Editing a minibinder against heat shock protein 70

The target is eukaryotic heat shock protein 70: MAGDGIAPAIGIDLGTTYSCVGVWGNGQVEIIPNDQGNRTMPSCVSFSDTGRFIGEGAKNQLSINPTHTIYDSKRLIGRRFNDAKLQEDMKLWPFEIIKGSSDIPKIVVDYNGEKREFFPEEISSMVLMKLKDVAEAYLGDTVIDAVITVVTARNFRS

The starting binder is: MSLKEVKPKQKKLKEKVKRLYLDEENNVIILELKDGRYVFALARKGKNSFKSSEDGETYEYEE

In silico complex, binder last:
């Protein structure tokens, strides 16, 4: 919690489908809207041979670049590739997931003319970085620390 | 790929984490906790440190 004249703190809700960032100032949390008034950003990254989109721009690429537009990456974190429920979920996604070392899932894309492999955590880190950049632009200052939602691998007793 | 495993320096951090990662490209620390949770933090590049949102403590790592 930001206090008595010290630098504002930010908080990031790193969601599976959508994420948001807020700033603490003047005794309250303020969610930063994007330039279109949206208070959330898709947890989405799209890769191409000319670069990368993160957030709303990435979501807008789904229709023309579905196999290299990554979403739901948080559902992969902490999961094993051979997990039966992950294999079922993979039927729903258009992007390529391969078995990495130690049965850890990795996402494969074409990026800047090369095949690249990313851990799901790296995709989430890109979303987080974008939200940090949004907060810095809003504050007009550098952000050093953030409170970020904890990610739990789905291991519910259902 | 930018993700690399780094070593926690403090005993308190070593006791909590199974593995600690630095995403160099995005300047993010990822803690894989022994209890199965994942915690993200902003890396303080140049100081090899980060502040954990769980306890408000600053921790250091070695690359």
């Amino acid at each position: 919690m930001a206090g008595d004249g010290i630098a504002p703190a930010i908080g990031i809700d790193l969601g599976t489908t959508y994420s948001c960032v807020g700033v603490w100032g003047n005794g309250q949390v303020e969610i930063i809207p994007n330039d279109q008034g949206n208070r959330t950003m898709p947890s989405c990254v799209s890769f191409s041979d000319t670069g990368r989109f993160i957030g709303e721009g990435a979501k807008n690429q789904l229709s023309i670049n579905p196999t290299h537009t990554i979403y739901d990456s948080k559902r992969l974190i902490g999961r094993r590739f051979n997990d039966a429920k992950l294999q079922e979920d993979m039927k729903l996604w258009p992007f390529e997931i391969i078995k990495g070392s130690s049965d850890i899932p990795k996402i494969v894309v074409d990026y800047n003319g090369e095949k690249r492999e990313f851990f799901p955590e790296e995709i989430s880190s890109m979303v987080l970085m974008k939200l940090k950049d949004v907060a810095e632009a809003y504050l007009g200052d550098t952000v050093i620390d953030a409170v970020i939602t904890v990610v739990t691998a789905r291991n519910f007793r259902s | 790929m930018s993700l690399k495993e780094v070593k926690p320096k403090q005993k308190k951090l070593k006791e909590k984490v199974k593995r600690l990662y630095l995403d160099e490209e995005n300047n993010v620390i990822i803690l894989e906790l022994k209890d199965g949770r994942y915690v993200f933090a902003l890396a303080r590049k140049g100081k090899n440190s980060f502040k954990s949102s769980e306890d408000g403590e600053t921790y250091e790592y070695e690359e």

Every structure here, and every verdict on whether an edit strengthens, weakens or maintains binding, comes from computation and not from measurement.

1. What comes of isoleucine in place of the binder's Leu3, a strand residue that rests on the target's Phe119 and Glu122 and has a backbone hydrogen bond to the latter? The variant is a poorer predicted binder, so the starting design remains the parent sequence, the one to be edited next. Ile3 touches both residues but lacks the hydrogen bond, perhaps because branching nearer the backbone shifts the strand.

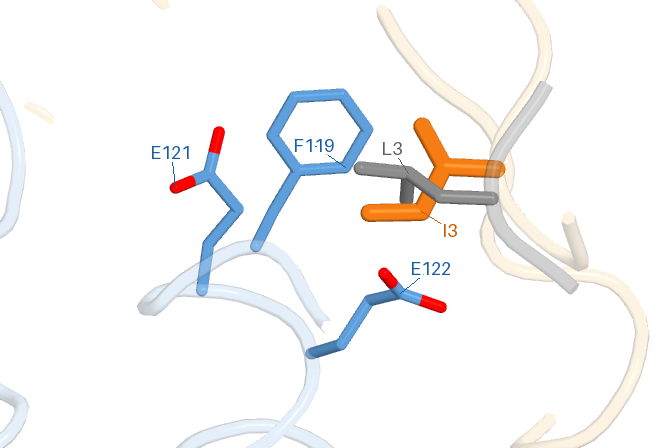
Isoleucine (orange) in place of Leu3 (gray), with the target's Phe119, Glu121 and Glu122 in blue. Each close-up shows one of several predicted models, with close polar atoms joined by dashes; the text goes by what most predictions agree on, which may be fewer bonds.

2. The binder's Ile30 lies against the target's Glu121, and its Phe40, on the next strand, sits among the target's Leu14, Ile77, Glu121, Ser124, Leu128, Ile148 and Val151. What follows from arginine in place of Ile30 with methionine in place of Phe40? The result is a far poorer predicted binder with no reliable placement on the target. Added charge or the loss of a ring from a largely hydrophobic pocket could each be responsible.

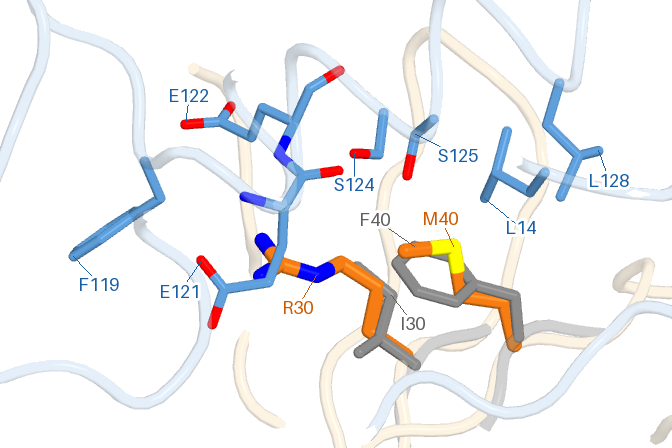
Methionine in place of Phe40 and arginine in place of Ile30, overlaid on the parent's pose near the target's Leu14, Glu121, Ser124 and Leu128.

3. How about leucine in place of Met1, a loop residue touching the target's Phe119, together with leucine in place of the pocket residue Phe40? This too is a far poorer predicted binder, and its position is uncertain. Leucine may underfill the pocket, though this round cannot separate the two edits.

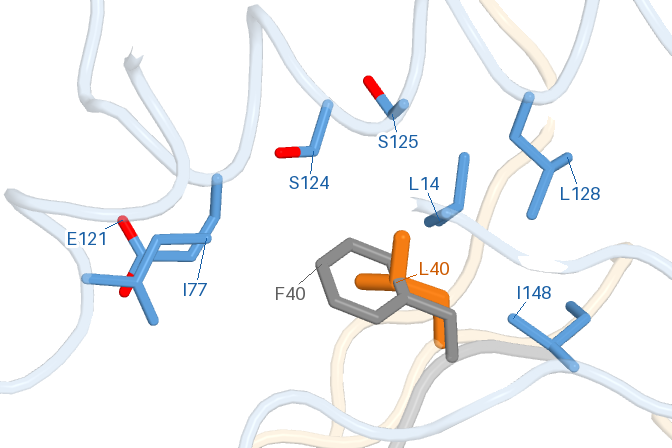
Leucine in place of Phe40, with the target's Leu14, Ile77, Leu128 and Ile148.

4. What does histidine do in place of Ser2, a loop residue that hydrogen-bonds to the target's Glu122 through backbone and side chain? It gives a comparable predicted binder, and the parent sequence stays. His2 only grazes Glu122, which suggests that those hydrogen bonds contribute little.

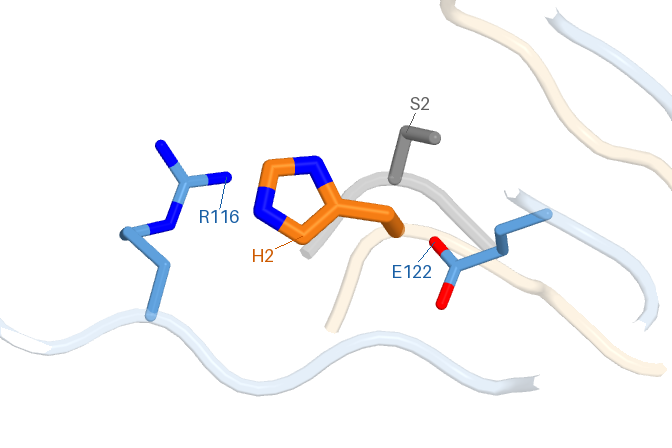
Histidine in place of Ser2, with the target's Arg116 and Glu122.

5. What if the sole edit is valine in place of Phe40, whose ring lies between the target's helix and strands? The design becomes a far poorer predicted binder and cannot be placed with confidence. Valine is hydrophobic but short, so the pocket probably needs bulk and reach as well.

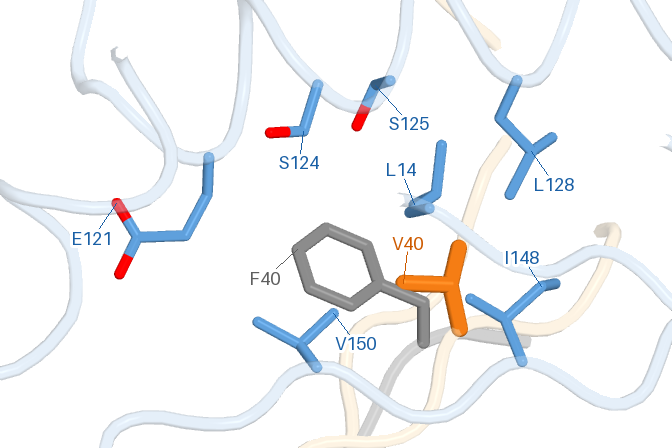
Valine in place of Phe40, with the target's Leu14, Ser124, Leu128 and Ile148.

6. The binder's Asn26 leans from a loop onto the target's helical Ser125, Met126 and Met129. How does serine fare in its place? A far poorer predicted binder results, with no dependable pose. Serine may be too short to cover this stretch of helix, or may support the loop's shape less well.

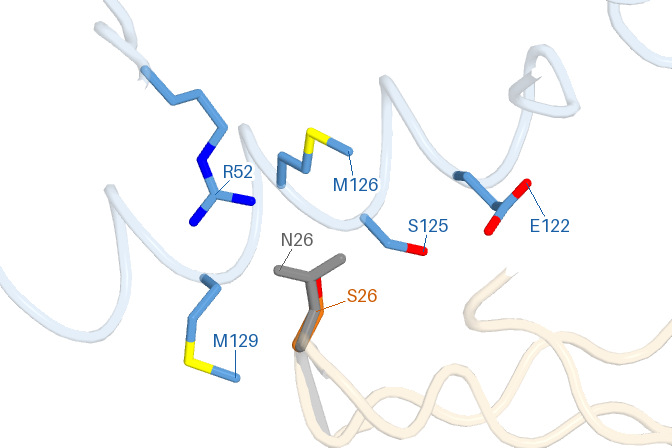
Serine in place of Asn26, with the target's Ser125, Met126 and Met129.

7. What about phenylalanine in place of that same Asn26, plus glutamine in place of Leu42, a strand residue touching the target's Lys132, Ile144, Asp145 and Ala146? The pair makes a far poorer predicted binder, whose contacts cannot be trusted. The ring might crowd the helix, or glutamine might be too polar for its site, but neither edit is isolated.

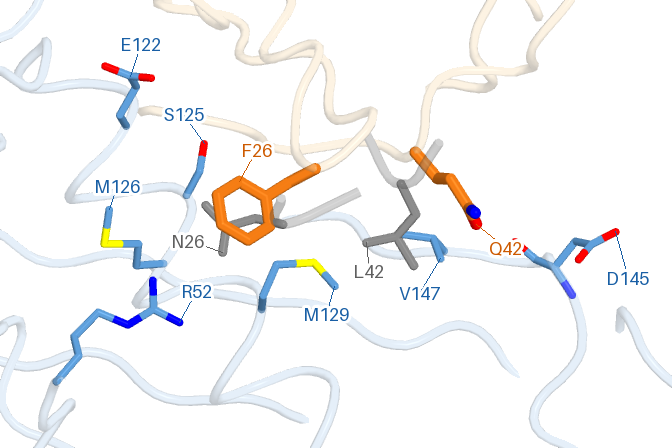
Glutamine in place of Leu42 and phenylalanine in place of Asn26, with the target's Ser125, Met126, Met129 and Asp145.

8. What happens with lysine in place of Ile30, on the strand facing the target's Glu121? The variant is a far poorer predicted binder, lacking a well-defined pose. A nearby glutamate does not guarantee a useful salt bridge, and isoleucine's branched, nonpolar side chain may be needed for packing, which would also fit the arginine variant of round 2.

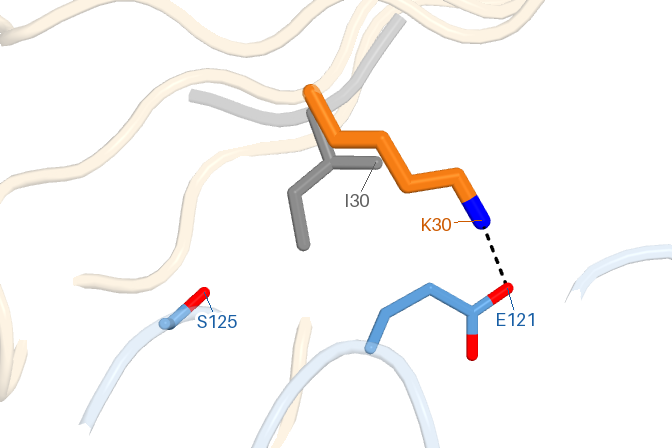
Lysine in place of Ile30, with the target's Glu121 and Ser125.

9. The binder's strand residue Tyr38 covers the target's Ile77, Gly78 and Glu121 and shares a backbone hydrogen bond with its Val151. What changes with histidine in its place? It is a poorer predicted binder. His38 keeps Ile77 and Glu121 but loses Gly78 and the hydrogen bond, plausibly because a smaller, more polar ring covers the target's loop less well.

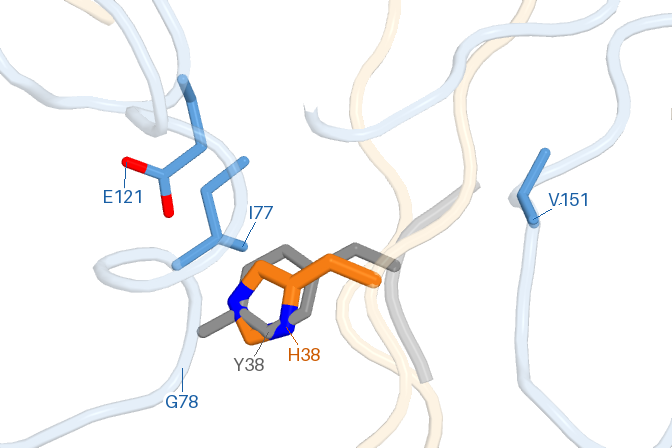
Histidine in place of Tyr38, with the target's Ile77, Gly78, Glu121 and Val151.

10. What is the effect of glutamate in place of Asp23, a strand residue that touches the target's Ser125 near the like-charged Glu122? The edit yields a poorer predicted binder. Glu23 now presses against Glu122, probably adding repulsion, while the binder's Asn26 and Tyr38 lose the target's Met126 and Glu121, respectively.

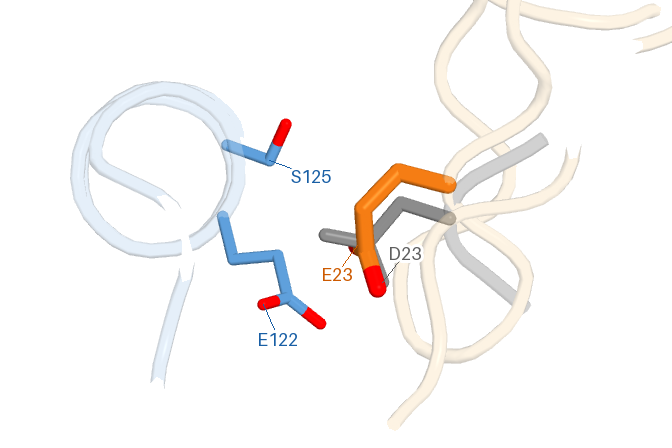
Glutamate in place of Asp23, with the target's Glu122 and Ser125.

11. How does phenylalanine fare in place of Leu42, which meets the target's Lys132 and its loop from Ile144 to Ala146? This is a better predicted binder and becomes the parent sequence. Phe42 keeps Lys132 and Ala146 and trades the other loop contacts for the target's Ile12, Leu128 and Ile148. Reaching this hydrophobic patch likely explains the gain, which comes even though the binder's Tyr38 loses the target's Glu121.

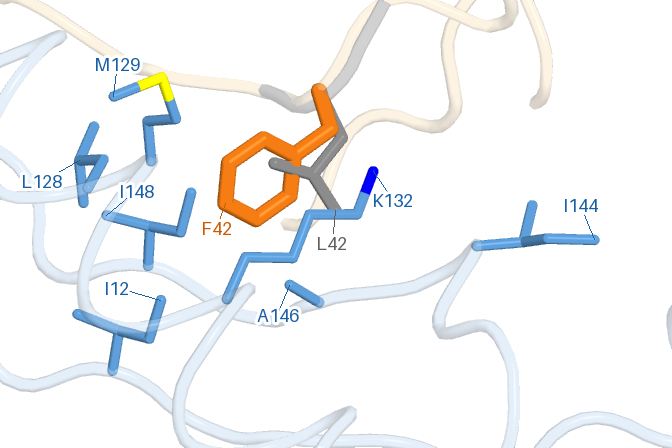
Phenylalanine in place of Leu42, with the target's Ile12, Leu128, Lys132, Ala146 and Ile148.

12. What comes of phenylalanine in place of Tyr38, which now touches the target's Ile77, Gly78 and Val151? The variant is about as good a predicted binder and is not carried forward. Phe38 no longer packs against Val151 but keeps the backbone bond to it and the other contacts, so the hydroxyl seems dispensable. Elsewhere, the binder's Glu25 gains a salt bridge to the target's Arg52.

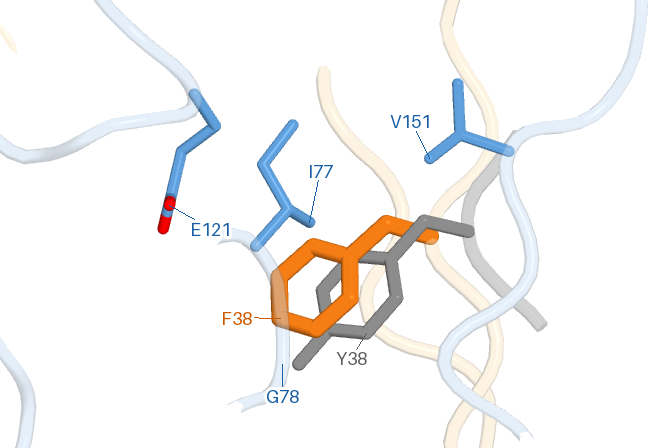
Phenylalanine in place of Tyr38, with the target's Ile77, Gly78, Glu121 and Val151.

13. What if phenylalanine in place of Tyr38 comes with arginine in place of Thr58, a strand residue without lasting target contact? Together they make a better predicted binder, and both enter the parent sequence. Arg58 forms a salt bridge with the target's Asp145 as the binder's Arg44 loses its own, and Phe38 stays on the target's Ile77 and Gly78 without the backbone bond. Since Phe38 alone changed little, Arg58 probably supplies the gain, perhaps by meeting Asp145 at a better angle.

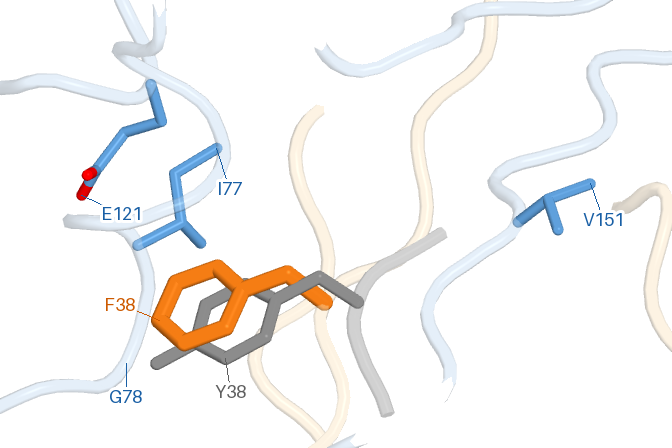
Phenylalanine in place of Tyr38, beside the target's Ile77, Gly78, Glu121 and Val151.

14. The binder's Phe42 contacts the target's Ile12, Leu128, Lys132, Ala146 and Ile148. What happens with leucine back in its place? The reversal gives a poorer predicted binder, so Phe42 stays. Leu42 touches the target's Lys132, Asp145 and Ala146, and the binder's Phe38 picks up the target's Glu121, but the hydrophobic patch is lost, supporting the reading of round 11.

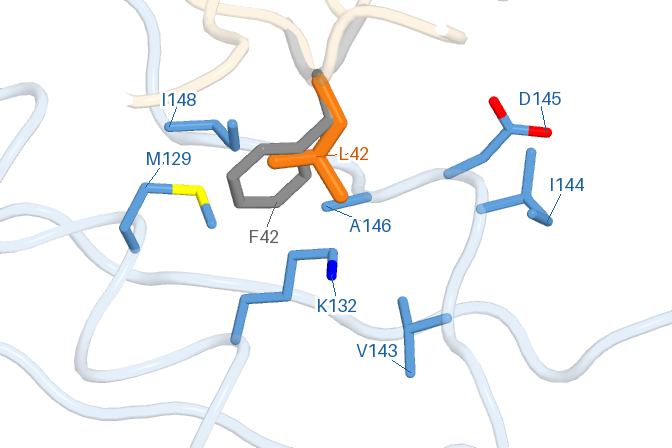
Leucine in place of Phe42, with the target's Lys132, Asp145, Ala146 and Ile148.

15. What does glutamate do in place of Gln10, a loop residue with no consistent hold on the target? It leaves a similar predicted binder and is not kept. Glu10 also makes no lasting contact, which may be why so little changes. A salt bridge appears between the binder's Glu25 and the target's Arg116, without evident benefit.

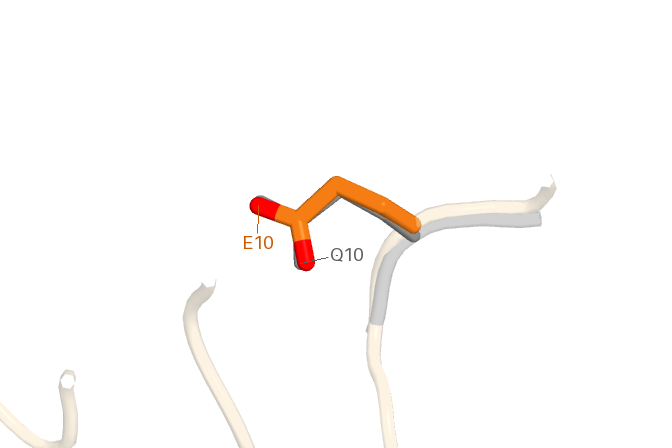
Glutamate in place of Gln10, with no target residue near enough to draw.

16. What about asparagine in place of Arg44, a loop residue resting on the target's Ile144? A better predicted binder emerges and becomes the parent sequence. Asn44 still touches Ile144, so its own contacts do not explain the gain. The cause may be a better-seated strand, since the binder's Arg37 and Val39 regain the target's Val150 and Phe38 recovers its backbone bond to the target's Val151.

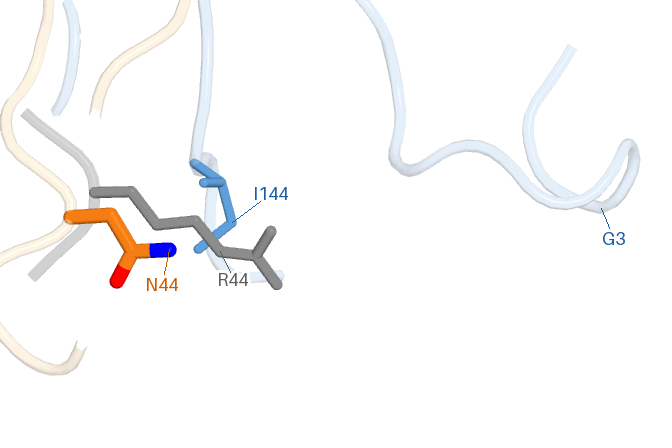
Asparagine in place of Arg44, with the target's Gly3 and Ile144.

17. What follows from glutamine in place of Phe40, still in the pocket lined by the target's Leu14, Ile77, Leu128 and Ile148? The outcome is a far poorer predicted binder. Gln40 touches Leu128 and hydrogen-bonds to the target's Ser125 and the backbone of its Glu121, apparently a poor exchange for a buried ring. The binder also loses Asn26's contact with the target's Met129, Arg37's with Val150 and Phe38's bond to Val151.

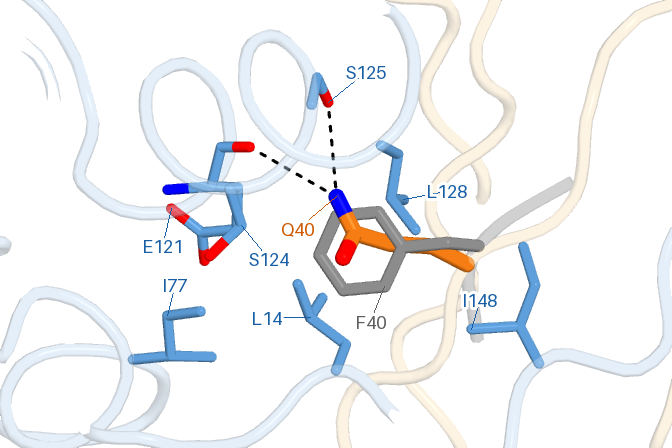
Glutamine in place of Phe40, with the target's Leu14, Glu121, Ser125 and Leu128.

18. In the parent sequence, the loop residue Glu25 forms a salt bridge with the target's Arg116, and the strand residue Val28 lies on the target's Ser125. What results from leucine in place of Glu25 and alanine in place of Val28? The variant is a far poorer predicted binder. Leu25 merely brushes the target's Met129, and Ala28 its Ser125 and Leu128, although the binder's Phe42 adds the target's Val143 and Asp145. The lost charge pair, the thinner packing or both could be the cause.

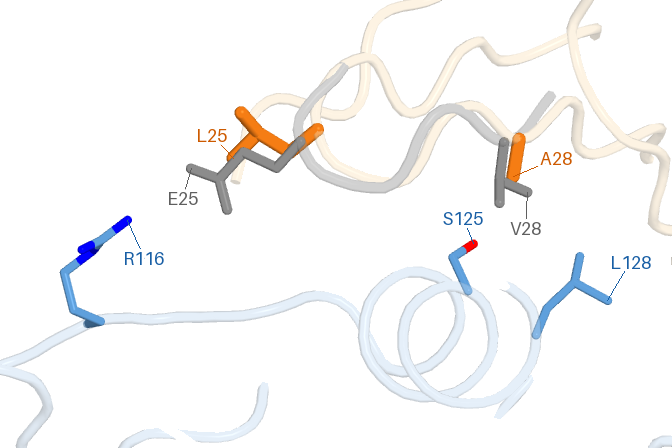
Leucine in place of Glu25 and alanine in place of Val28, with the target's Arg116, Ser125 and Leu128.

The best design overall comes from round 16, carries Phe38, Phe42, Asn44 and Arg58, and is a far better predicted binder than the start, with a confidently modelled interface: MSLKEVKPKQKKLKEKVKRLYLDEENNVIILELKDGRFVFAFANKGKNSFKSSEDGERYEYEE

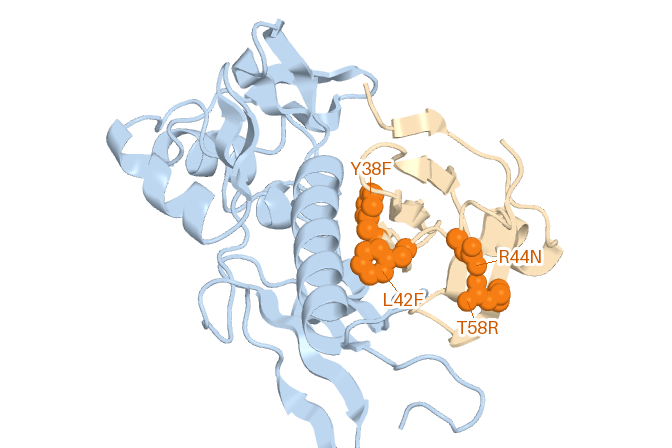
The final complex, with the target pale blue, the binder pale orange and side chains that differ from the start as orange spheres.

What, then, does this target want? The predictions favor a binder strand bearing aromatic rings at positions 38, 40 and 42. Phe40 fills the pocket around the target's Leu14, Leu128 and Ile148, and Phe42 extends that packing toward the target's Ile12. Either phenylalanine or tyrosine at 38 covers the target's Ile77 and Gly78. Around this core, they favor a binder with arginine at 58 facing the target's Asp145, asparagine at 44 once that arginine is present, and Leu3, Asn26 and Ile30 retained along the target's helix. The binder's Glu25 and Val28 also look worth keeping, though they were changed only together, while positions 2 and 10 tolerate the edits tried.

The predictions disfavor a smaller or polar side chain at binder position 40, histidine at 38, positive charge at 30, serine at 26, isoleucine at 3, and a longer acidic side chain at 23 beside the target's Glu122.